Q: The target is a bacterial addiction module toxin of the RelE/StbE family: MRLRYTPEAFADRERIFEYLRERSPGGARSVMASIRDAAKLLQSQPYSGYKTDDSDVRIKFITRYPYKVFYRVRDDVVEIVHIRHTSRRPLR

The starting binder is a nanobody, numbered sequentially along its chain: DVQLVESGGGLVQAGGSLRLSCAASGFTFSSSPMYWGRQAPGKGREWVSGISSDGSFTAYASSVKGRFTISRDNAKNTLYLQMNNLKPEDTALYYCAKLVPGPFPNIFYWGQGTQVTVSS

Predicted complex (target, then binder):
């Protein structure tokens, strides 16, 4: 499937990168790579994320980092709509 | 002082083209991702497009993808939006925006906007 970022998700990605880069440039790159890899996985496994109350939107958790990716599947496109920090609760 | 000054708006027939410009000052433009947003009368502001600091990554709202092209010239501190095949629903005030570094939520510096009016 094709992968697309909304402008909102792109802004989320850039904000997270700039925030982390100030603290740890190596860590920032590692988190960005993990987000990219999760998005790429969704191209082949678009329904692997958790359903939300919005039937159009799913969540993919990033395994090693406290981030989650909100996305939807439309036609042949996986569209990343938000990227957010998880709560302080443990990741599942 | 961050300053963002949009220009290039106007009245255009449906199917026509316009190129918007945003002159940026007061920050290191080449290190900042940049954005276009728009607001139609009686509606909320919506994002149109974004571009990474080096221009290598772009994002578009689904309503404009394939018709609009975001670009930047870091030597001139200028952001562009090429708008082709314009439709009446593209009528809006178009804003240039810069993301403020920081934690969630996304906070932006906005320009004053440039009006685009597409007649049928």
């Amino acid at each position: 499937m094709r992968l697309r970022y909304t402008p909102e998700a792109f802004a989320d990605r850039e904000r997270i990168f700039e925030y982390l880069r100030e603290r740890s440039p190596g860590g920032a790159r590692s988190v960005m790579a993990s987000i990219r890899d999760a998005a790429k996985l969704l191209q082949s496994q678009p329904y692997s994320g958790y359903k939300t109350d919005d039937s159009d939107v799913r969540i993919k958790f990033i395994t090693r980092y406290p981030y989650k990716v909100f996305y939807r599947v439309r036609d042949d496109v996986v569209e990343i709509v938000h990227i957010r920090h998880t709560s302080r609760r443990p990741l599942r | 002082d961050v300053q963002l000054v949009e220009s290039g708006g106007g009245l255009v027939q449906a199917g026509g083209s316009l190129r918007l410009s945003c002159a940026a000052s007061g920050f290191t433009f080449s290190s900042s991702p940049m954005y276009w947003g728009r607001q139609a009368p009686g509606k909320g502001r919506e994002w149109v497009s974004g571009i990474s600091s080096d221009g290598s990554f772009t994002a578009y709202a689904s309503s404009v993808k394939g018709r609009f092209t975001i670009s930047r010239d870091n030597a001139k501190n200028t952001l562009y939006l090429q708008m082709n095949n314009l439709k009446p629903e593209d009528t809006a005030l178009y804003y240039c925006a810069k993301l403020v570094p920081g934690p969630f939520p996304n906070i932006f510096y906005w320009g004053q906007g440039t009006q685009v009016t597409v007649s049928s």

A: Every structure and binding effect discussed here is computed, not measured.

Q: What does F104Y, in the binder's CDR3, do?

A: It ranks about the same, so F104 stays. Either ring lies against target R15 and R84. Tyrosine adds a hydrogen bond to R84, while binder K65 loses contact with target R4.

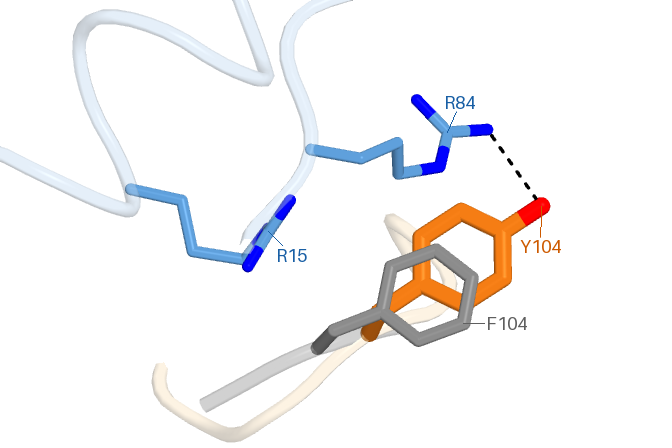
F104Y, with the old side chain in gray, the new one in orange, and target R15 and R84 in blue. Dashes in these pictures mark polar contacts in a single prediction; the description keeps to bonds found in a majority of the models.

Q: And F57V, in CDR2?

A: It is a poorer predicted binder. F57 rests on target Y5 and F10, and the short, branched valine may cover that surface badly, though the variant cannot be placed reliably.

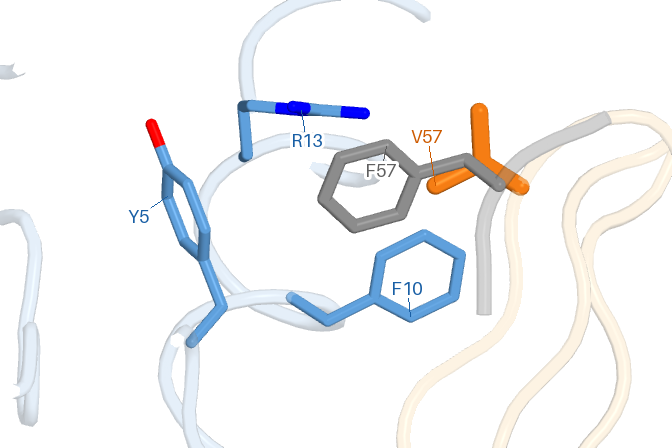
F57V with target Y5, F10 and R13.

Q: What about P103Q with F104N, both in CDR3?

A: The pair ranks worse, and its binding geometry is uncertain. P103 only grazes target R15 and Y19, whereas F104 leans on R15 and R84. Losing the aromatic ring or proline's stiffness could each matter.

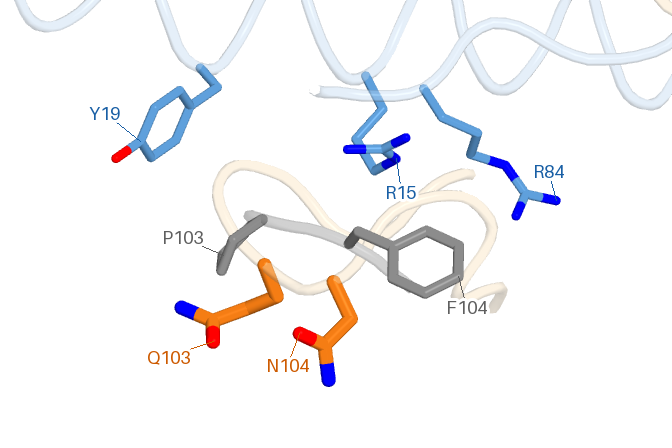
P103Q and F104N laid onto the earlier pose, with target R15, Y19 and R84.

Q: How does L99I, also in CDR3, fare?

A: It ranks worse. L99 sits against target E14 and R15. Isoleucine is the same size but branches nearer the backbone, so shape may matter here, although there is no dependable structure to check.

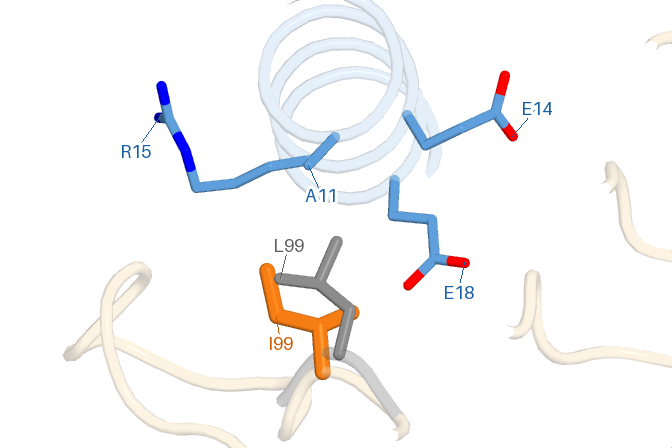
L99I laid onto the earlier pose, with target A11, E14, R15 and E18.

Q: What happens with F57L?

A: The ranking is about level, and the mutation is not kept. Leucine retains the contact with target F10 but not Y5, which suggests that this position does not need an aromatic ring.

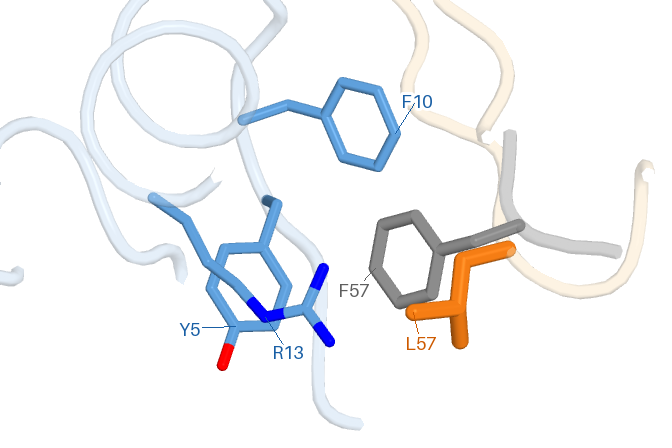
F57L with target Y5, F10 and R13.

Q: And G102W, in CDR3?

A: This variant is a poorer predicted binder, with no clear placement. G102 only brushes target R15 and Y19. Tryptophan may crowd the loop or restrict a backbone shape that glycine allows.

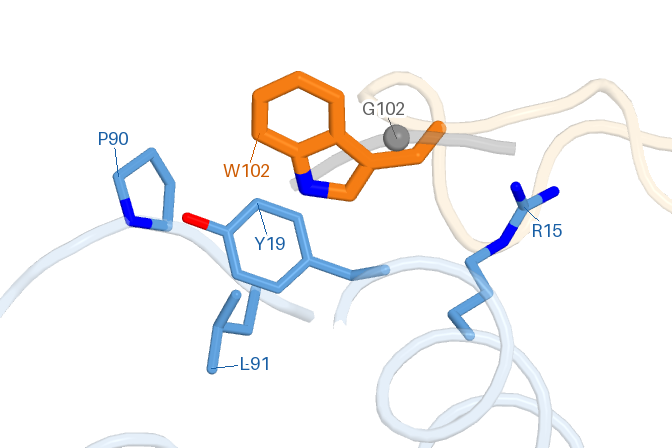
G102W with target R15, Y19, P90 and L91.

Q: What about Y35D in CDR1 with N106R in CDR3?

A: Together they rank far worse. Y35 lies against target F10 and A11, while N106 touches A11 and hydrogen-bonds to D12 and R15. Aspartate would bring charge to a nonpolar patch, and arginine might repel R15. With the variant's pose unresolved and neither mutation isolated, both explanations are tentative.

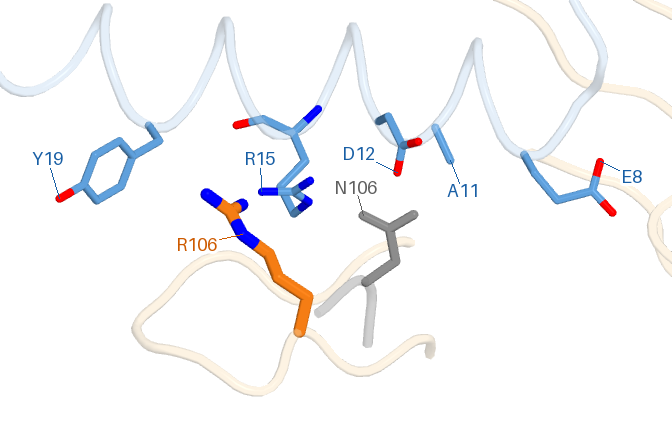
N106R laid onto the earlier pose, with target E8, A11, D12, R15 and Y19.

Q: What does G102T do?

A: It ranks worse, and how it sits is unclear. Glycine's faint contact with target R15 and Y19 explains little, but threonine is much smaller than tryptophan, so great bulk is probably not the only issue.

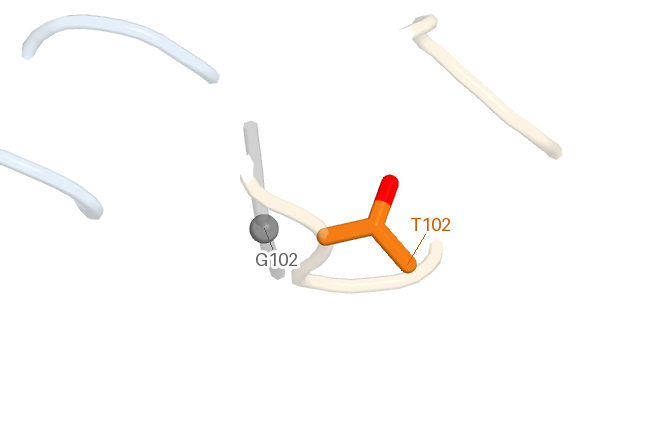
G102T laid onto the earlier pose.

Q: And S52I, in CDR2?

A: The result is a poorer predicted binder. The small serine fits against target F10, where isoleucine may lack room, though its contacts cannot be reliably modelled.

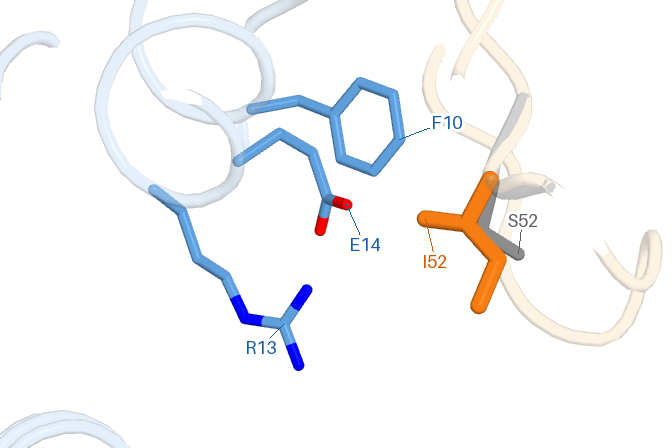
S52I laid onto the earlier pose, with target F10, R13 and E14.

Q: How about G102E?

A: It ranks worse, with no trustworthy pose. Although glycine lies near the positive target R15, a negative charge brings no predicted benefit. Setbacks with such different replacements suggest that the loop depends on glycine's flexibility or small size.

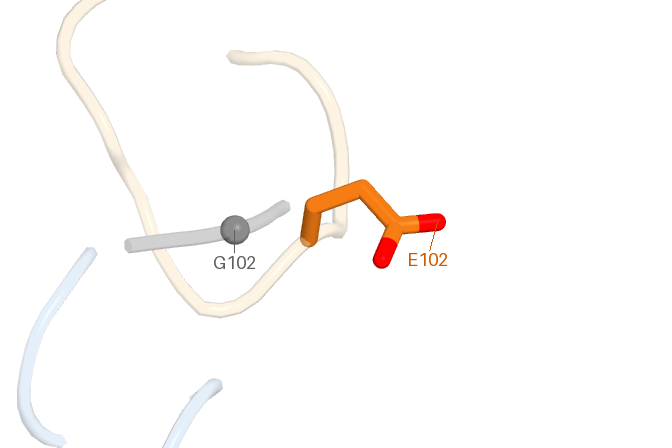
G102E laid onto the earlier pose.

Q: What do S52F and G102F do together?

A: They rank far worse, leaving the complex uncertain. Large rings replace serine beside target F10 and glycine near target R15 and Y19. Crowding is plausible at either site, but their shares cannot be separated.

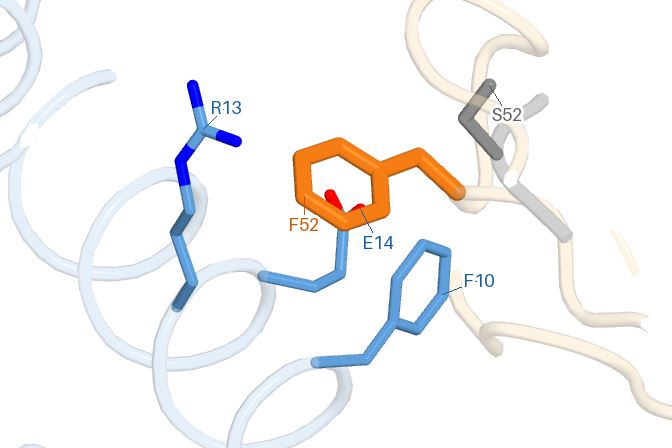
S52F with target F10, R13 and E14.

Q: And F104Y with N106M?

A: This is a comparable predicted binder, so the starting sequence remains the best design so far. M106 touches target P7 and E8, giving up asparagine's contact with A11 and hydrogen bonds to D12 and R15. Y104 leaves target R84, stays against R15 and takes over those bonds, which may compensate. Binder F57 also reaches target R13, while binder S52 leaves target F10.

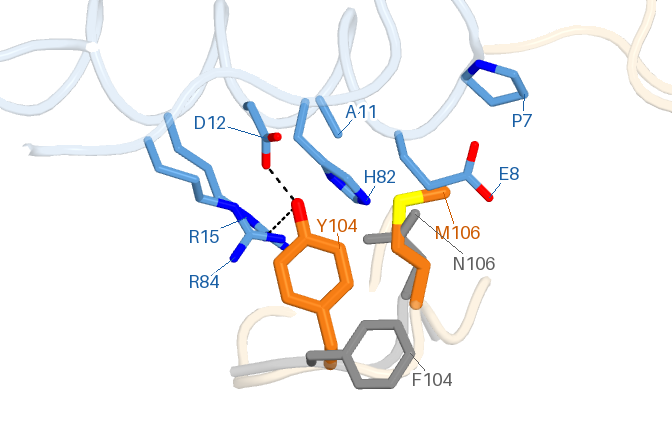
F104Y and N106M, with the old binder laid onto the new pose, beside target P7, E8, D12, R15 and R84.

Q: What does F57E do?

A: It ranks far better and becomes the best design so far. Glutamate gives up target Y5, stays against F10 and forms salt bridges with R13 and R36, which phenylalanine cannot make. Pairing with these arginines appears to outweigh both the nearby negative charge of target E14 and binder S52's lost contact with target F10.

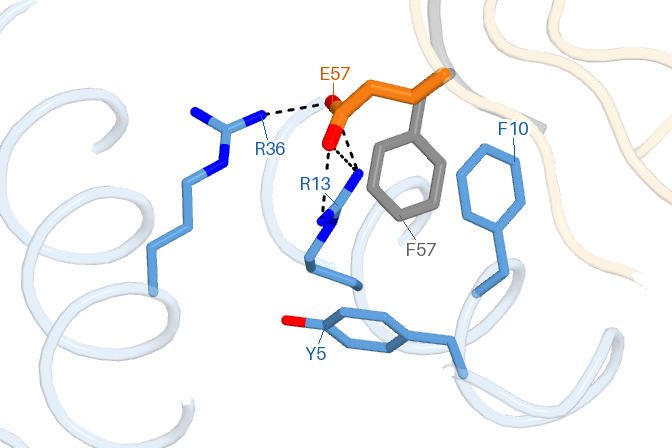
F57E with target Y5, F10, R13 and R36.

Q: On that background, what about P33A in CDR1?

A: It is a better predicted binder and is carried forward. Alanine keeps proline's contact with target E14 and adds a backbone hydrogen bond to target E18, plausibly because it has the amide hydrogen that proline lacks. The backbone of binder S31 also gains a hydrogen bond to target R21.

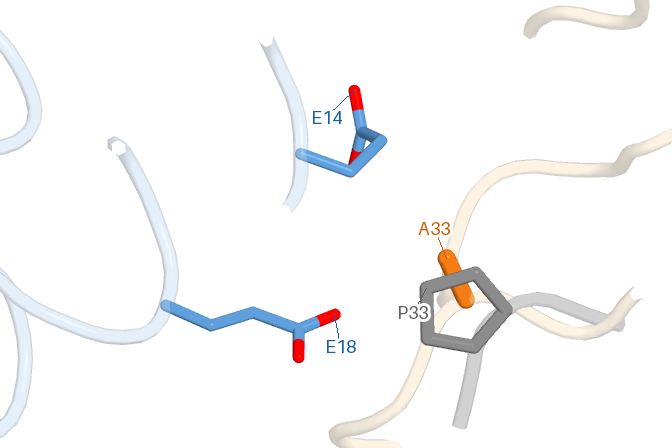
P33A with target E14 and E18.

Q: And S32G, next door?

A: The ranking hardly moves, so S32 stays. Serine and glycine both merely skim target E18, suggesting that the serine side chain contributes little.

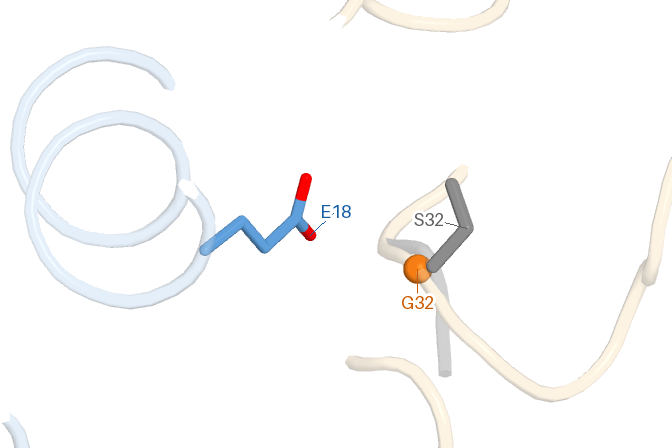
S32G with target E18.

Q: How does S32Y with F104Y fare?

A: The variant ranks better, and both mutations are kept. Y32 settles against target E18, which serine hardly reaches. Y104 stays against target R15 and R84 and adds a hydrogen bond to R84, while binder E57 loses contact with target F10. F104Y alone is neutral in the starting design, which hints at a role for S32Y, but neither is isolated on this background.

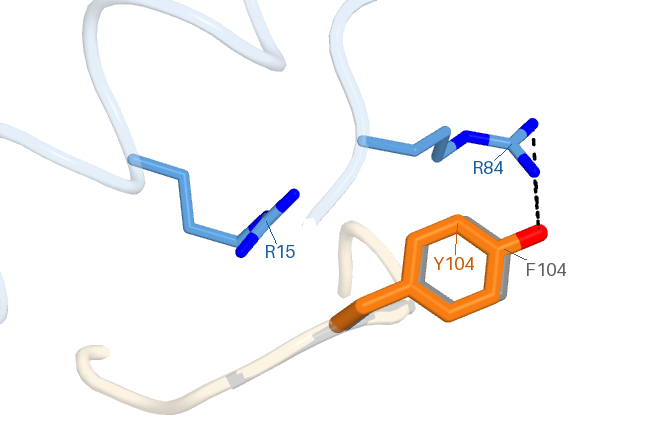
F104Y with target R15 and R84.

Q: What about E57I with G102T?

A: That is a far poorer predicted binder, and neither mutation is kept. I57 lies against target F10 and R13 but loses the salt bridges to R13 and R36. T102, like glycine, only grazes target R15 and Y19. Binder P103 gains a backbone hydrogen bond to target R15, and binder A59 loses target Y5. Lost charge pairing is a likely cause, but G102T also ranks worse alone in the starting design, so both may contribute.

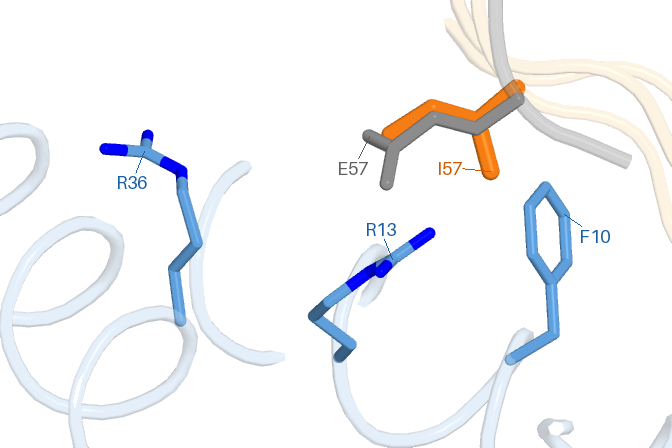
E57I with target F10, R13 and R36.

Q: Which design is best overall?

A: The one carrying S32Y, P33A, F57E and F104Y, which ranks far better than the start and has a confidently predicted interface: DVQLVESGGGLVQAGGSLRLSCAASGFTFSSYAMYWGRQAPGKGREWVSGISSDGSETAYASSVKGRFTISRDNAKNTLYLQMNNLKPEDTALYYCAKLVPGPYPNIFYWGQGTQVTVSS

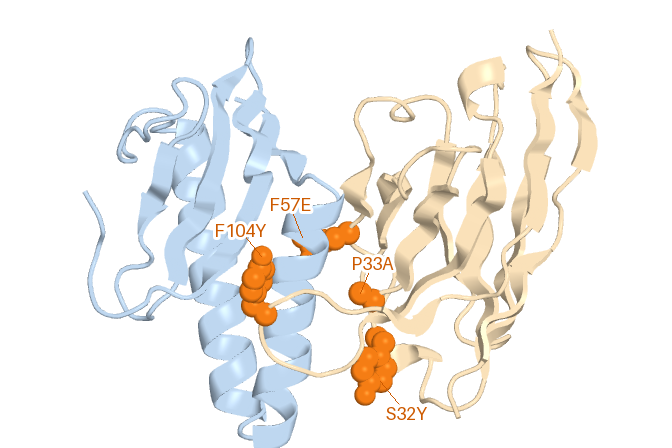
The final complex, with the target in pale blue, the binder in pale orange and the side chains changed from the start as orange spheres.

Q: What does this target want from a binder?

A: The predictions favor matching the charges and hydrogen-bonding groups of its largely helical face. The clearest gains come from glutamate at binder position 57, paired with target R13 and R36, and alanine at 33, whose backbone bonds to target E18. Tyrosines at 32 and 104 are favored as a pair, the first against target E18 and the second against R15 and R84.

Retained residues carry the rest. Binder Y35 and A59 meet the nonpolar patch around target F10, and binder W47 covers target P7 and E8, though none is varied alone. Leucine is preferred to isoleucine at 99, against target E14 and R15. Binder N106 offers hydrogen bonds to target D12 and R15, a role that Y104 seems able to assume.

The predictions argue against replacing binder G102, putting bulky side chains at 52, or trading the glutamate at 57 for a hydrophobic residue. They also disfavor the combinations Y35D with N106R and P103Q with F104N.